Scientist: A glutamate stands out at this site, hydrogen-bonded to the backbone of a nanobody's CDR3 loop. It belongs to our target, a signal transducing protein from Bacteroidota.

Target sequence: MRDWQSVFKDNREYRALIVKEVLEDLDMQPVIVNKKVSAYGFGNFEIFVAPDQVIRAIKIIKEEIKFE

Starting nanobody: QVQLQESGGGLVQAGGSLRLSCAASERISSFGALGWFRQGPGKEREFAAAIRTRGGSTYYADSVKGRFTISRDNDKNTVYLQMNSLKPDDTAVYYCAASRYPLRDIVHLPEAYSYWGQGTQVTVSS

Predicted starting complex, target first:
């Protein structure tokens, strides 16, 4: 995962999974990474994409995914 | 504002059938997935069935697979749950739910759905 960048983070796994599935549907290769501190559940789930997909992924997340 | 309205619940004998309807205030194609959840007495809400609007893939909980069929009628903005071979354990309030997003691995998670109906009671007597 060298040079892959985080394009989304949220402490709620289901939100990160929605992002992952939306990006996969558009033929991207997102990876979900659990970055929580195990003892207390602090931290986030993050979605990483390859460098050439970062700009597109950020645009899709901003424009097509609205939680709440 | 999105509204989902369930209908078709009622009292039925074990072995019987019911068809639930969920009428949406928007076109079905404006959602990525629609589904049915149920909550029995003293139990947590659980997944029953879902359909993806793109491609039409269907998903079922193991407890209903083979007995329940989810379907849709795009012209009527309605999703159906055909429930056959009903058992007393199927007694529950059934909720229609919808998500803007296409769901796959998380189609069974209530948190993935933003819109909910008020529910319709199904009671299966022995």
């Amino acid at each position: 995962m060298r040079d892959w960048q985080s394009v989304f983070k949220d402490n709620r796994e289901y939100r990160a999974l929605i992002v992952k599935e939306v990006l996969e549907d558009l033929d991207m290769q997102p990876v979900i990474v659990n970055k929580k501190v195990s003892a207390y559940g602090f931290g986030n789930f993050e979605i990483f994409v390859a460098p050439d997909q970062v700009i597109r992924a950020i645009k899709i997340i901003k424009e097509e995914i609205k939680f709440e | 504002q999105v509204q989902l309205q369930e209908s078709g619940g009622g009292l039925v004998q074990a072995g019987g059938s019911l068809r639930l309807s969920c009428a949406a205030s928007e076109r079905i194609s404006s959602f990525g997935a629609l589904g049915w959840f149920r909550q029995g007495p003293g139990k947590e809400r659980e997944f029953a069935a879902a359909i993806r609007t793109r491609g039409g893939s269907t998903y079922y909980a193991d407890s209903v697979k083979g007995r329940f069929t989810i379907s849709r009628d795009n012209d009527k903005n309605t999703v159906y749950l055909q429930m056959n071979s009903l058992k007393p354990d199927d007694t529950a309030v059934y909720y229609c739910a919808a998500s803007r997003y296409p769901l796959r691995d998380i189609v069974h998670l209530p948190e993935a759905y933003s819109y909910w109906g008020q529910g319709t009671q199904v009671t299966v007597s022995s």

Colleague: That is Glu21, numbering sequentially along each chain, with no antibody scheme. Every structure and outcome here is computed rather than measured, so real binding may differ.

The binder's Arg104 and Asp105 supply those backbone bonds, and Arg104 also pairs with target Glu24. Binder Tyr101 lies against target Ile18, Val22 and Ile65 and hydrogen-bonds to the Lys66 backbone. Binder Ile106 covers target Leu17 and Ile18, while binder Glu111 rests on target Tyr14. From CDR2, Arg52 forms a salt bridge with target Asp25.

Scientist: In the first trial, is I106R a neutral replacement for binding?

Colleague: No, it's predicted to be detrimental. Isoleucine sits on the target's nonpolar Leu17 and Ile18, which may suit a long, charged side chain poorly, though the variant has no reliable placement to confirm that. The starting design remains the baseline, our best so far.

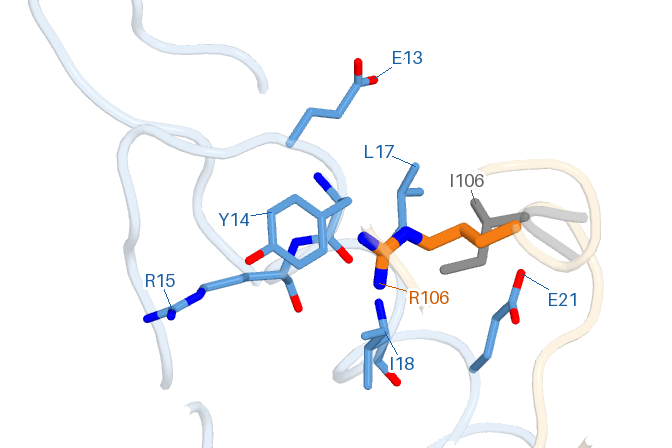
I106R laid onto the earlier pose near target Leu17, Ile18 and Glu21, with the old side chain gray, the new one orange and target residues blue. The close-ups each come from a single predicted structure, whose polar contacts are dashed; only those that persist from model to model count as bonds in the text.

Scientist: Is binding preserved in the R54Y variant?

Colleague: No, predicted binding is reduced. Arg54, in CDR2, only grazes target Asp25, and the tyrosine variant cannot be placed confidently. Losing a positive charge near that acid may matter, so arginine stays.

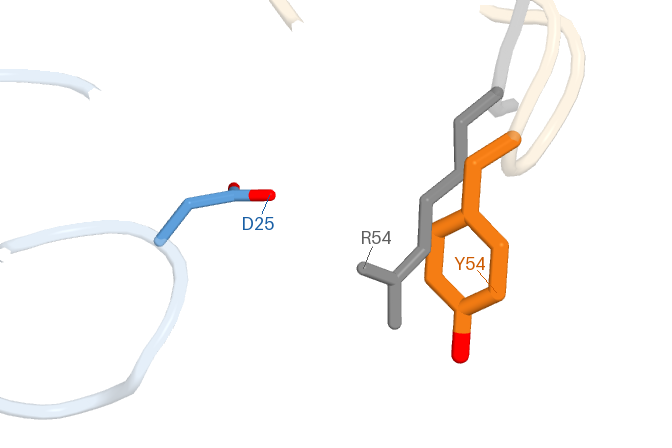
R54Y beside target Asp25.

Scientist: True or false: L103I makes the nanobody a weaker binder.

Colleague: False, it's predicted to become stronger. Either side chain at this CDR3 position just brushes target Ile18 and Glu21, but the neighbouring binder Pro102 now settles against target Asp25. Branching closer to the backbone may adjust the loop's shape. L103I joins the baseline.

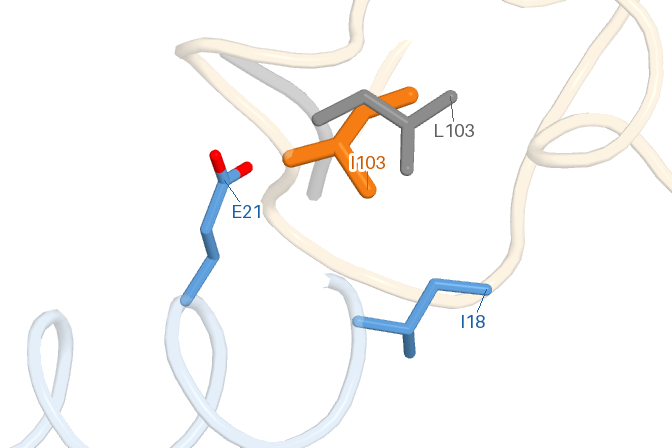
L103I beside target Ile18 and Glu21.

Scientist: What would you anticipate from Y101M+R104K?

Colleague: A large decline in computed binding. Tyr101's ring contacts and Arg104's links to target Glu21 and Glu24 give way to an uncertain arrangement. Lysine keeps the charge and methionine lacks the ring, but this trial cannot divide the blame. Neither is kept.

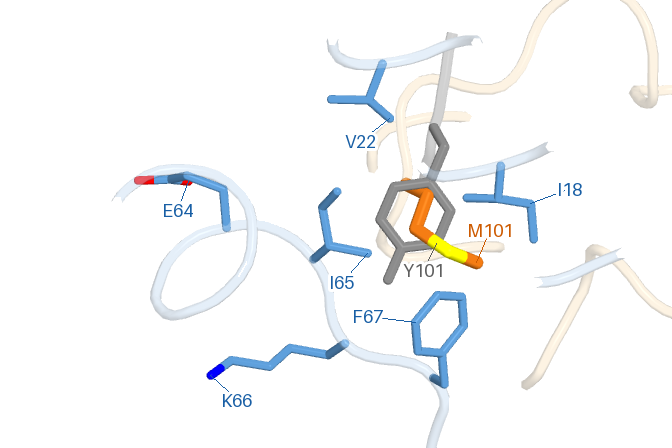
Y101M near target Ile18, Val22 and Ile65.

Scientist: I'm worried Y101H might wreck binding. Should I be?

Colleague: Yes, binding is predicted to worsen, so tyrosine stays. No dependable pose emerges, but histidine's smaller, more polar ring plausibly covers the target's Ile18, Val22 and Ile65 less well.

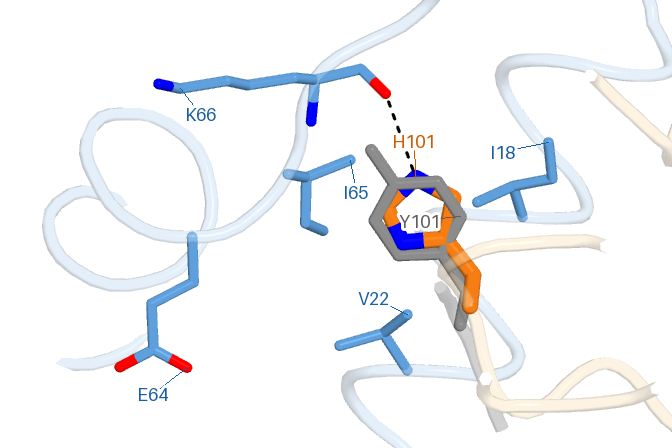
Y101H near target Ile18, Val22 and Ile65.

Scientist: Is I106V+H108P neutral as far as binding goes?

Colleague: No, it's expected to hurt, and both are dropped. In the baseline, Ile106 touches target Leu17, Ile18 and Glu21, with a backbone hydrogen bond to the last, while binder His108 makes no lasting contact. The variant's placement is unclear. Valine shortens the side chain and proline restricts the CDR3 backbone, so either could be responsible.

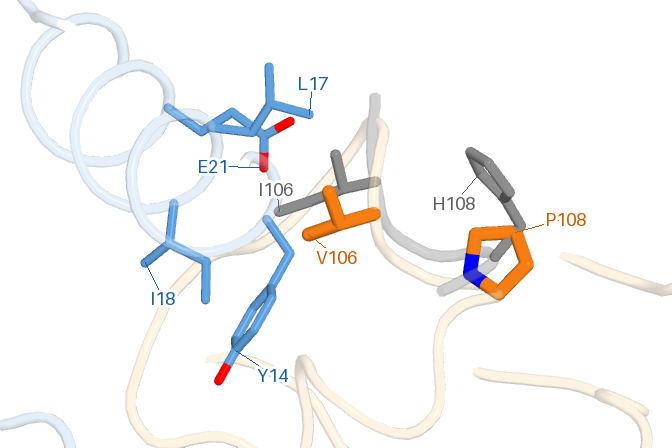
I106V+H108P near target Tyr14, Leu17, Ile18 and Glu21.

Scientist: Does binding survive R52Y+Y101D?

Colleague: It's greatly reduced in the prediction, so the baseline stands. The pair removes the charge that meets target Asp25 and swaps the ring on the hydrophobic patch for an acid. Both look unfavourable, but their effects are inseparable here, and no trustworthy pose results.

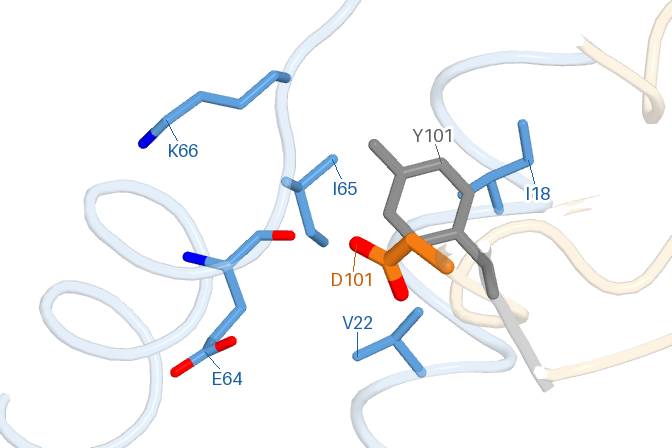
Y101D laid onto the earlier pose near target Ile18, Val22 and Ile65.

Scientist: True or false: E111L+A112V weakens binding.

Colleague: False, modelled binding strengthens, and both CDR3 replacements carry forward. Leucine rests on target Tyr14 as glutamate does, while valine presses against target Ile18, which alanine hardly reaches. That added nonpolar contact may help, though this trial alone cannot assign credit.

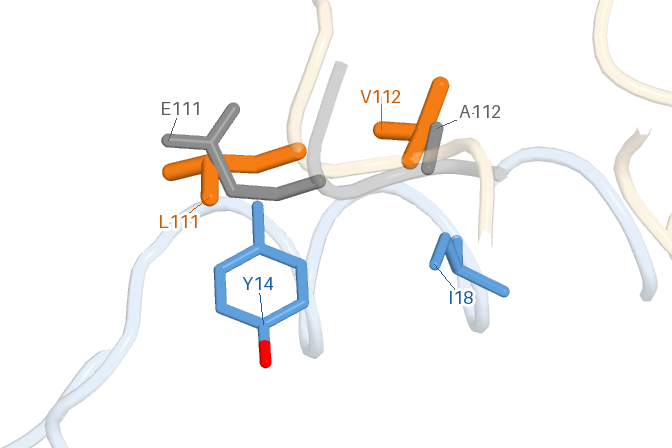
E111L+A112V beside target Tyr14 and Ile18.

Scientist: What would you expect from restoring the glutamate with L111E?

Colleague: A predicted improvement, and it becomes the baseline. Both residues lie against target Tyr14, so the contacts don't explain the gain. With only A112V left from the previous pair, however, the valine can now be credited with a benefit of its own.

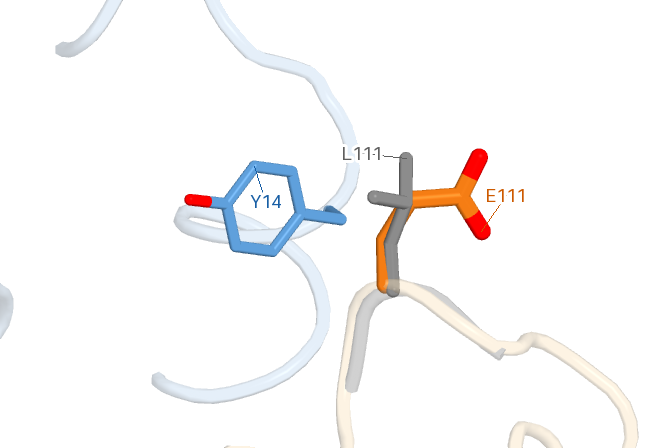
L111E beside target Tyr14.

Scientist: Should I worry about R104K on its own?

Colleague: No, it seems to leave predicted binding alone. In this baseline, Arg104's steady contact is its backbone bond to target Glu21, which lysine makes too. Arginine stays, and Y101M becomes the likelier culprit in their earlier pairing.

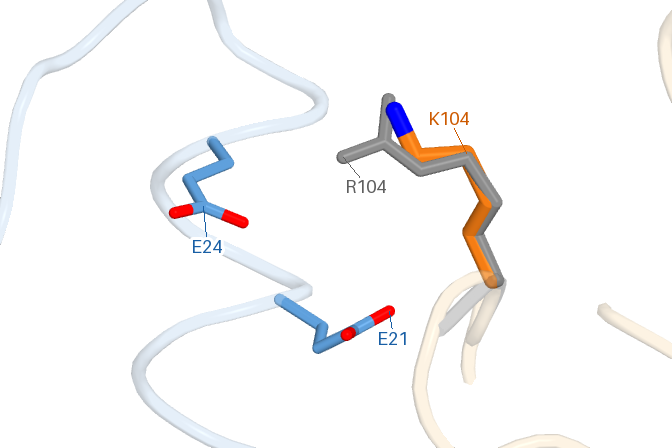
R104K near target Glu21 and Glu24.

Scientist: Is Y101F a neutral change?

Colleague: Yes, neutral by prediction. Phenylalanine loses the hydrogen bond to target Lys66 but still covers Ile18, Val22 and Ile65, and also reaches target Phe67. Binder Pro102 gains contact with target Val22. The hydroxyl appears dispensable, or compensated for, though the baseline keeps tyrosine.

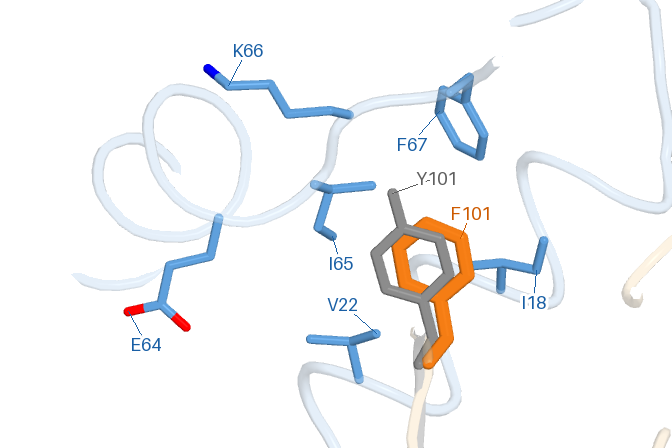
Y101F near target Ile18, Val22, Ile65, Lys66 and Phe67.

Scientist: Is binding preserved with I106N?

Colleague: Yes, it's expected to be essentially preserved. Asparagine gives up packing against target Ile18 and Glu21, keeps Leu17 and the backbone bond to Glu21, and adds a side-chain hydrogen bond to that glutamate. Binder Ile103 also closes onto Glu21. These gains may offset the losses, and Ile106 remains.

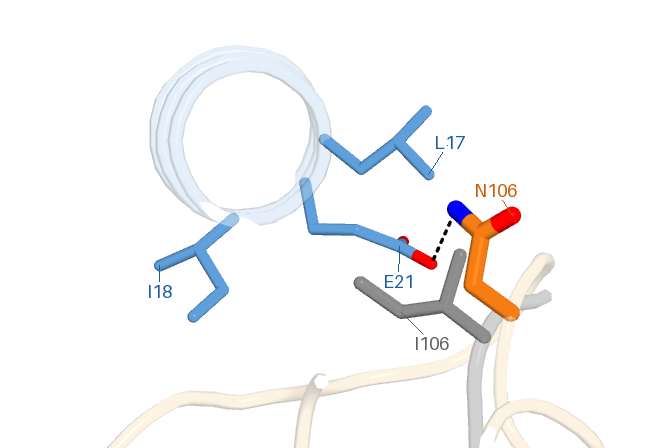
I106N beside target Leu17, Ile18 and Glu21.

Scientist: True or false: Y101L makes a weaker binder.

Colleague: True, it's predicted to be far weaker, and is discarded. Leucine is hydrophobic, yet yields no convincing pose. The target patch around Ile18, Val22 and Ile65 seems to need the breadth or reach of an aromatic ring.

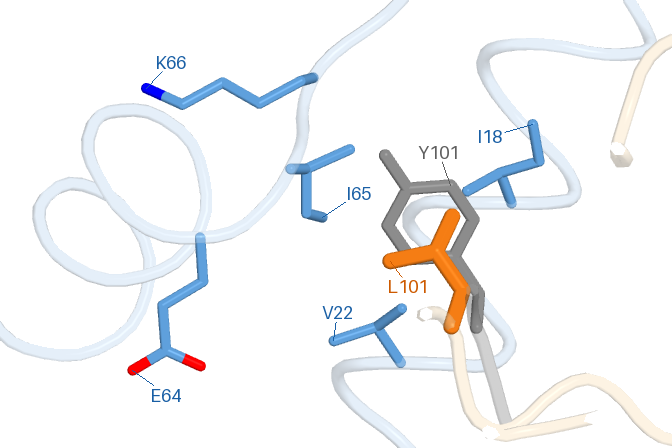
Y101L near target Ile18, Val22 and Ile65.

Scientist: What outcome would you anticipate for R52I?

Colleague: A steep decline in modelled binding, so arginine stays. The salt bridge with target Asp25 disappears, and isoleucine finds no stable partner. Binder Ile106 also loses its backbone bond to target Glu21, suggesting that the CDR2 charge pair helps seat CDR3.

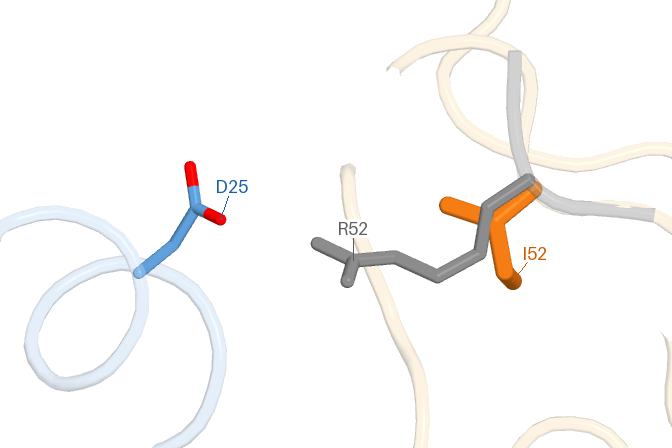
R52I near target Asp25.

Scientist: I'm uneasy about Y101V. Should I be?

Colleague: Yes, binding is predicted to worsen sharply, and the baseline is unchanged. The variant has no clear binding position. Short, branched valine probably cannot span the nonpolar target surface that tyrosine covers.

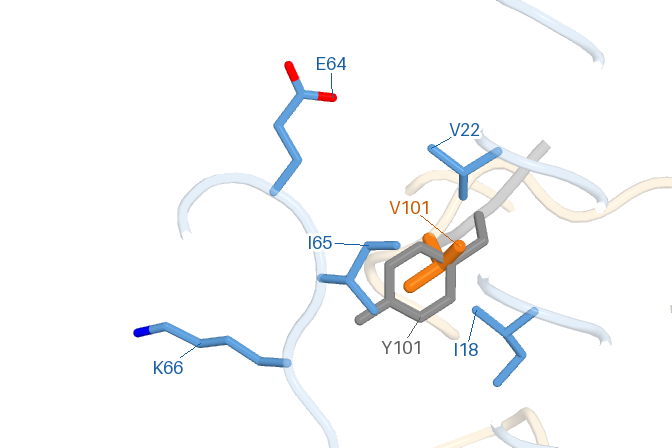
Y101V near target Ile18, Val22 and Ile65.

Scientist: Is L109M neutral for binding?

Colleague: No, it's predicted to be beneficial, and enters the baseline. Leu109 in CDR3 only skims target Leu17, whereas methionine nestles against both Leu17 and Tyr14. Its longer, flexible side chain seems to reach a surface that leucine misses.

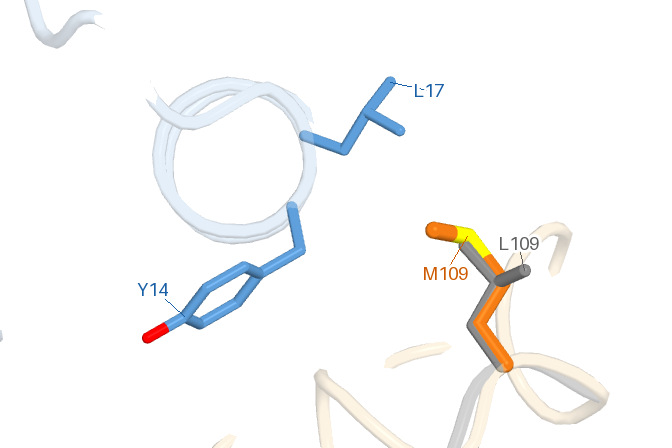
L109M beside target Tyr14 and Leu17.

Scientist: Does the P102G variant preserve binding?

Colleague: No, computed binding is reduced. Proline leans on target Asp25, while glycine scarcely meets Asp25 or Glu21. Binder Arg104 regains its salt bridge with target Glu24, but lost packing and a floppier loop may outweigh that. Proline stays.

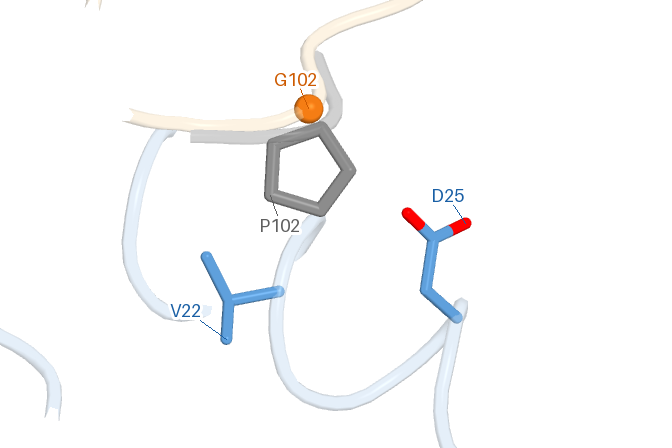
P102G near target Val22 and Asp25.

Scientist: True or false: Y101D+I106M weakens binding.

Colleague: True, it's expected to be much weaker, so neither is adopted. Both original residues cover hydrophobic target surface around Ile18, and the variant cannot be positioned reliably. Other replacements of Tyr101 make aspartate the main suspect, but methionine's own effect is unknown.

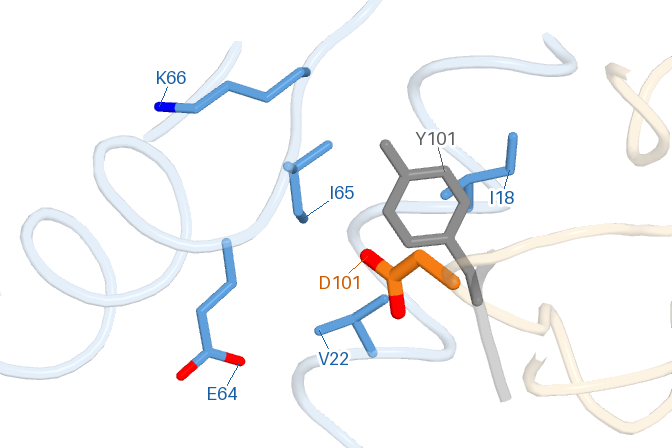
Y101D laid onto the earlier pose near target Ile18, Val22 and Ile65.

Scientist: Which design comes out best overall?

Colleague: The one carrying L103I+L109M+A112V. Its predicted binding is far better than the starting design's, with moderate confidence in the interface.

Final sequence: QVQLQESGGGLVQAGGSLRLSCAASERISSFGALGWFRQGPGKEREFAAAIRTRGGSTYYADSVKGRFTISRDNDKNTVYLQMNSLKPDDTAVYYCAASRYPIRDIVHMPEVYSYWGQGTQVTVSS

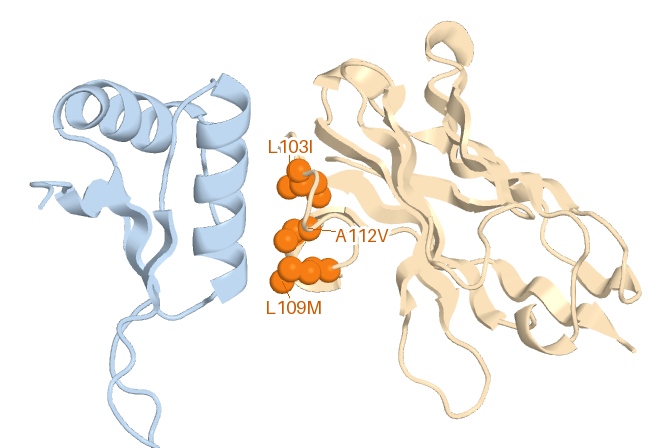
The whole final complex, with the target pale blue, the binder pale orange and the side chains of L103I+L109M+A112V as orange spheres.

Scientist: So what does this target want from a binder?

Colleague: The predictions favor tyrosine or phenylalanine at binder position 101, over target Ile18, Val22 and Ile65. They also favor nonpolar coverage further along the helix, with binder Met109 on target Tyr14 and Leu17, and binder Val112 on target Ile18. Binder position 106 accepts isoleucine or asparagine, 103 prefers isoleucine to leucine, and 111 prefers glutamate to leucine.

The target's acids call for positive charge and well-placed backbone. In the final model, its Asp25 pairs with binder Arg52 and Arg54 and supports binder Pro102. Its Glu21 bonds to the binder backbone from 104 to 106, where 104 can be arginine or lysine.

The predictions argue against histidine, leucine or valine at binder position 101, glycine at 102, arginine at 106, and trading away the charge of Arg52 or Arg54.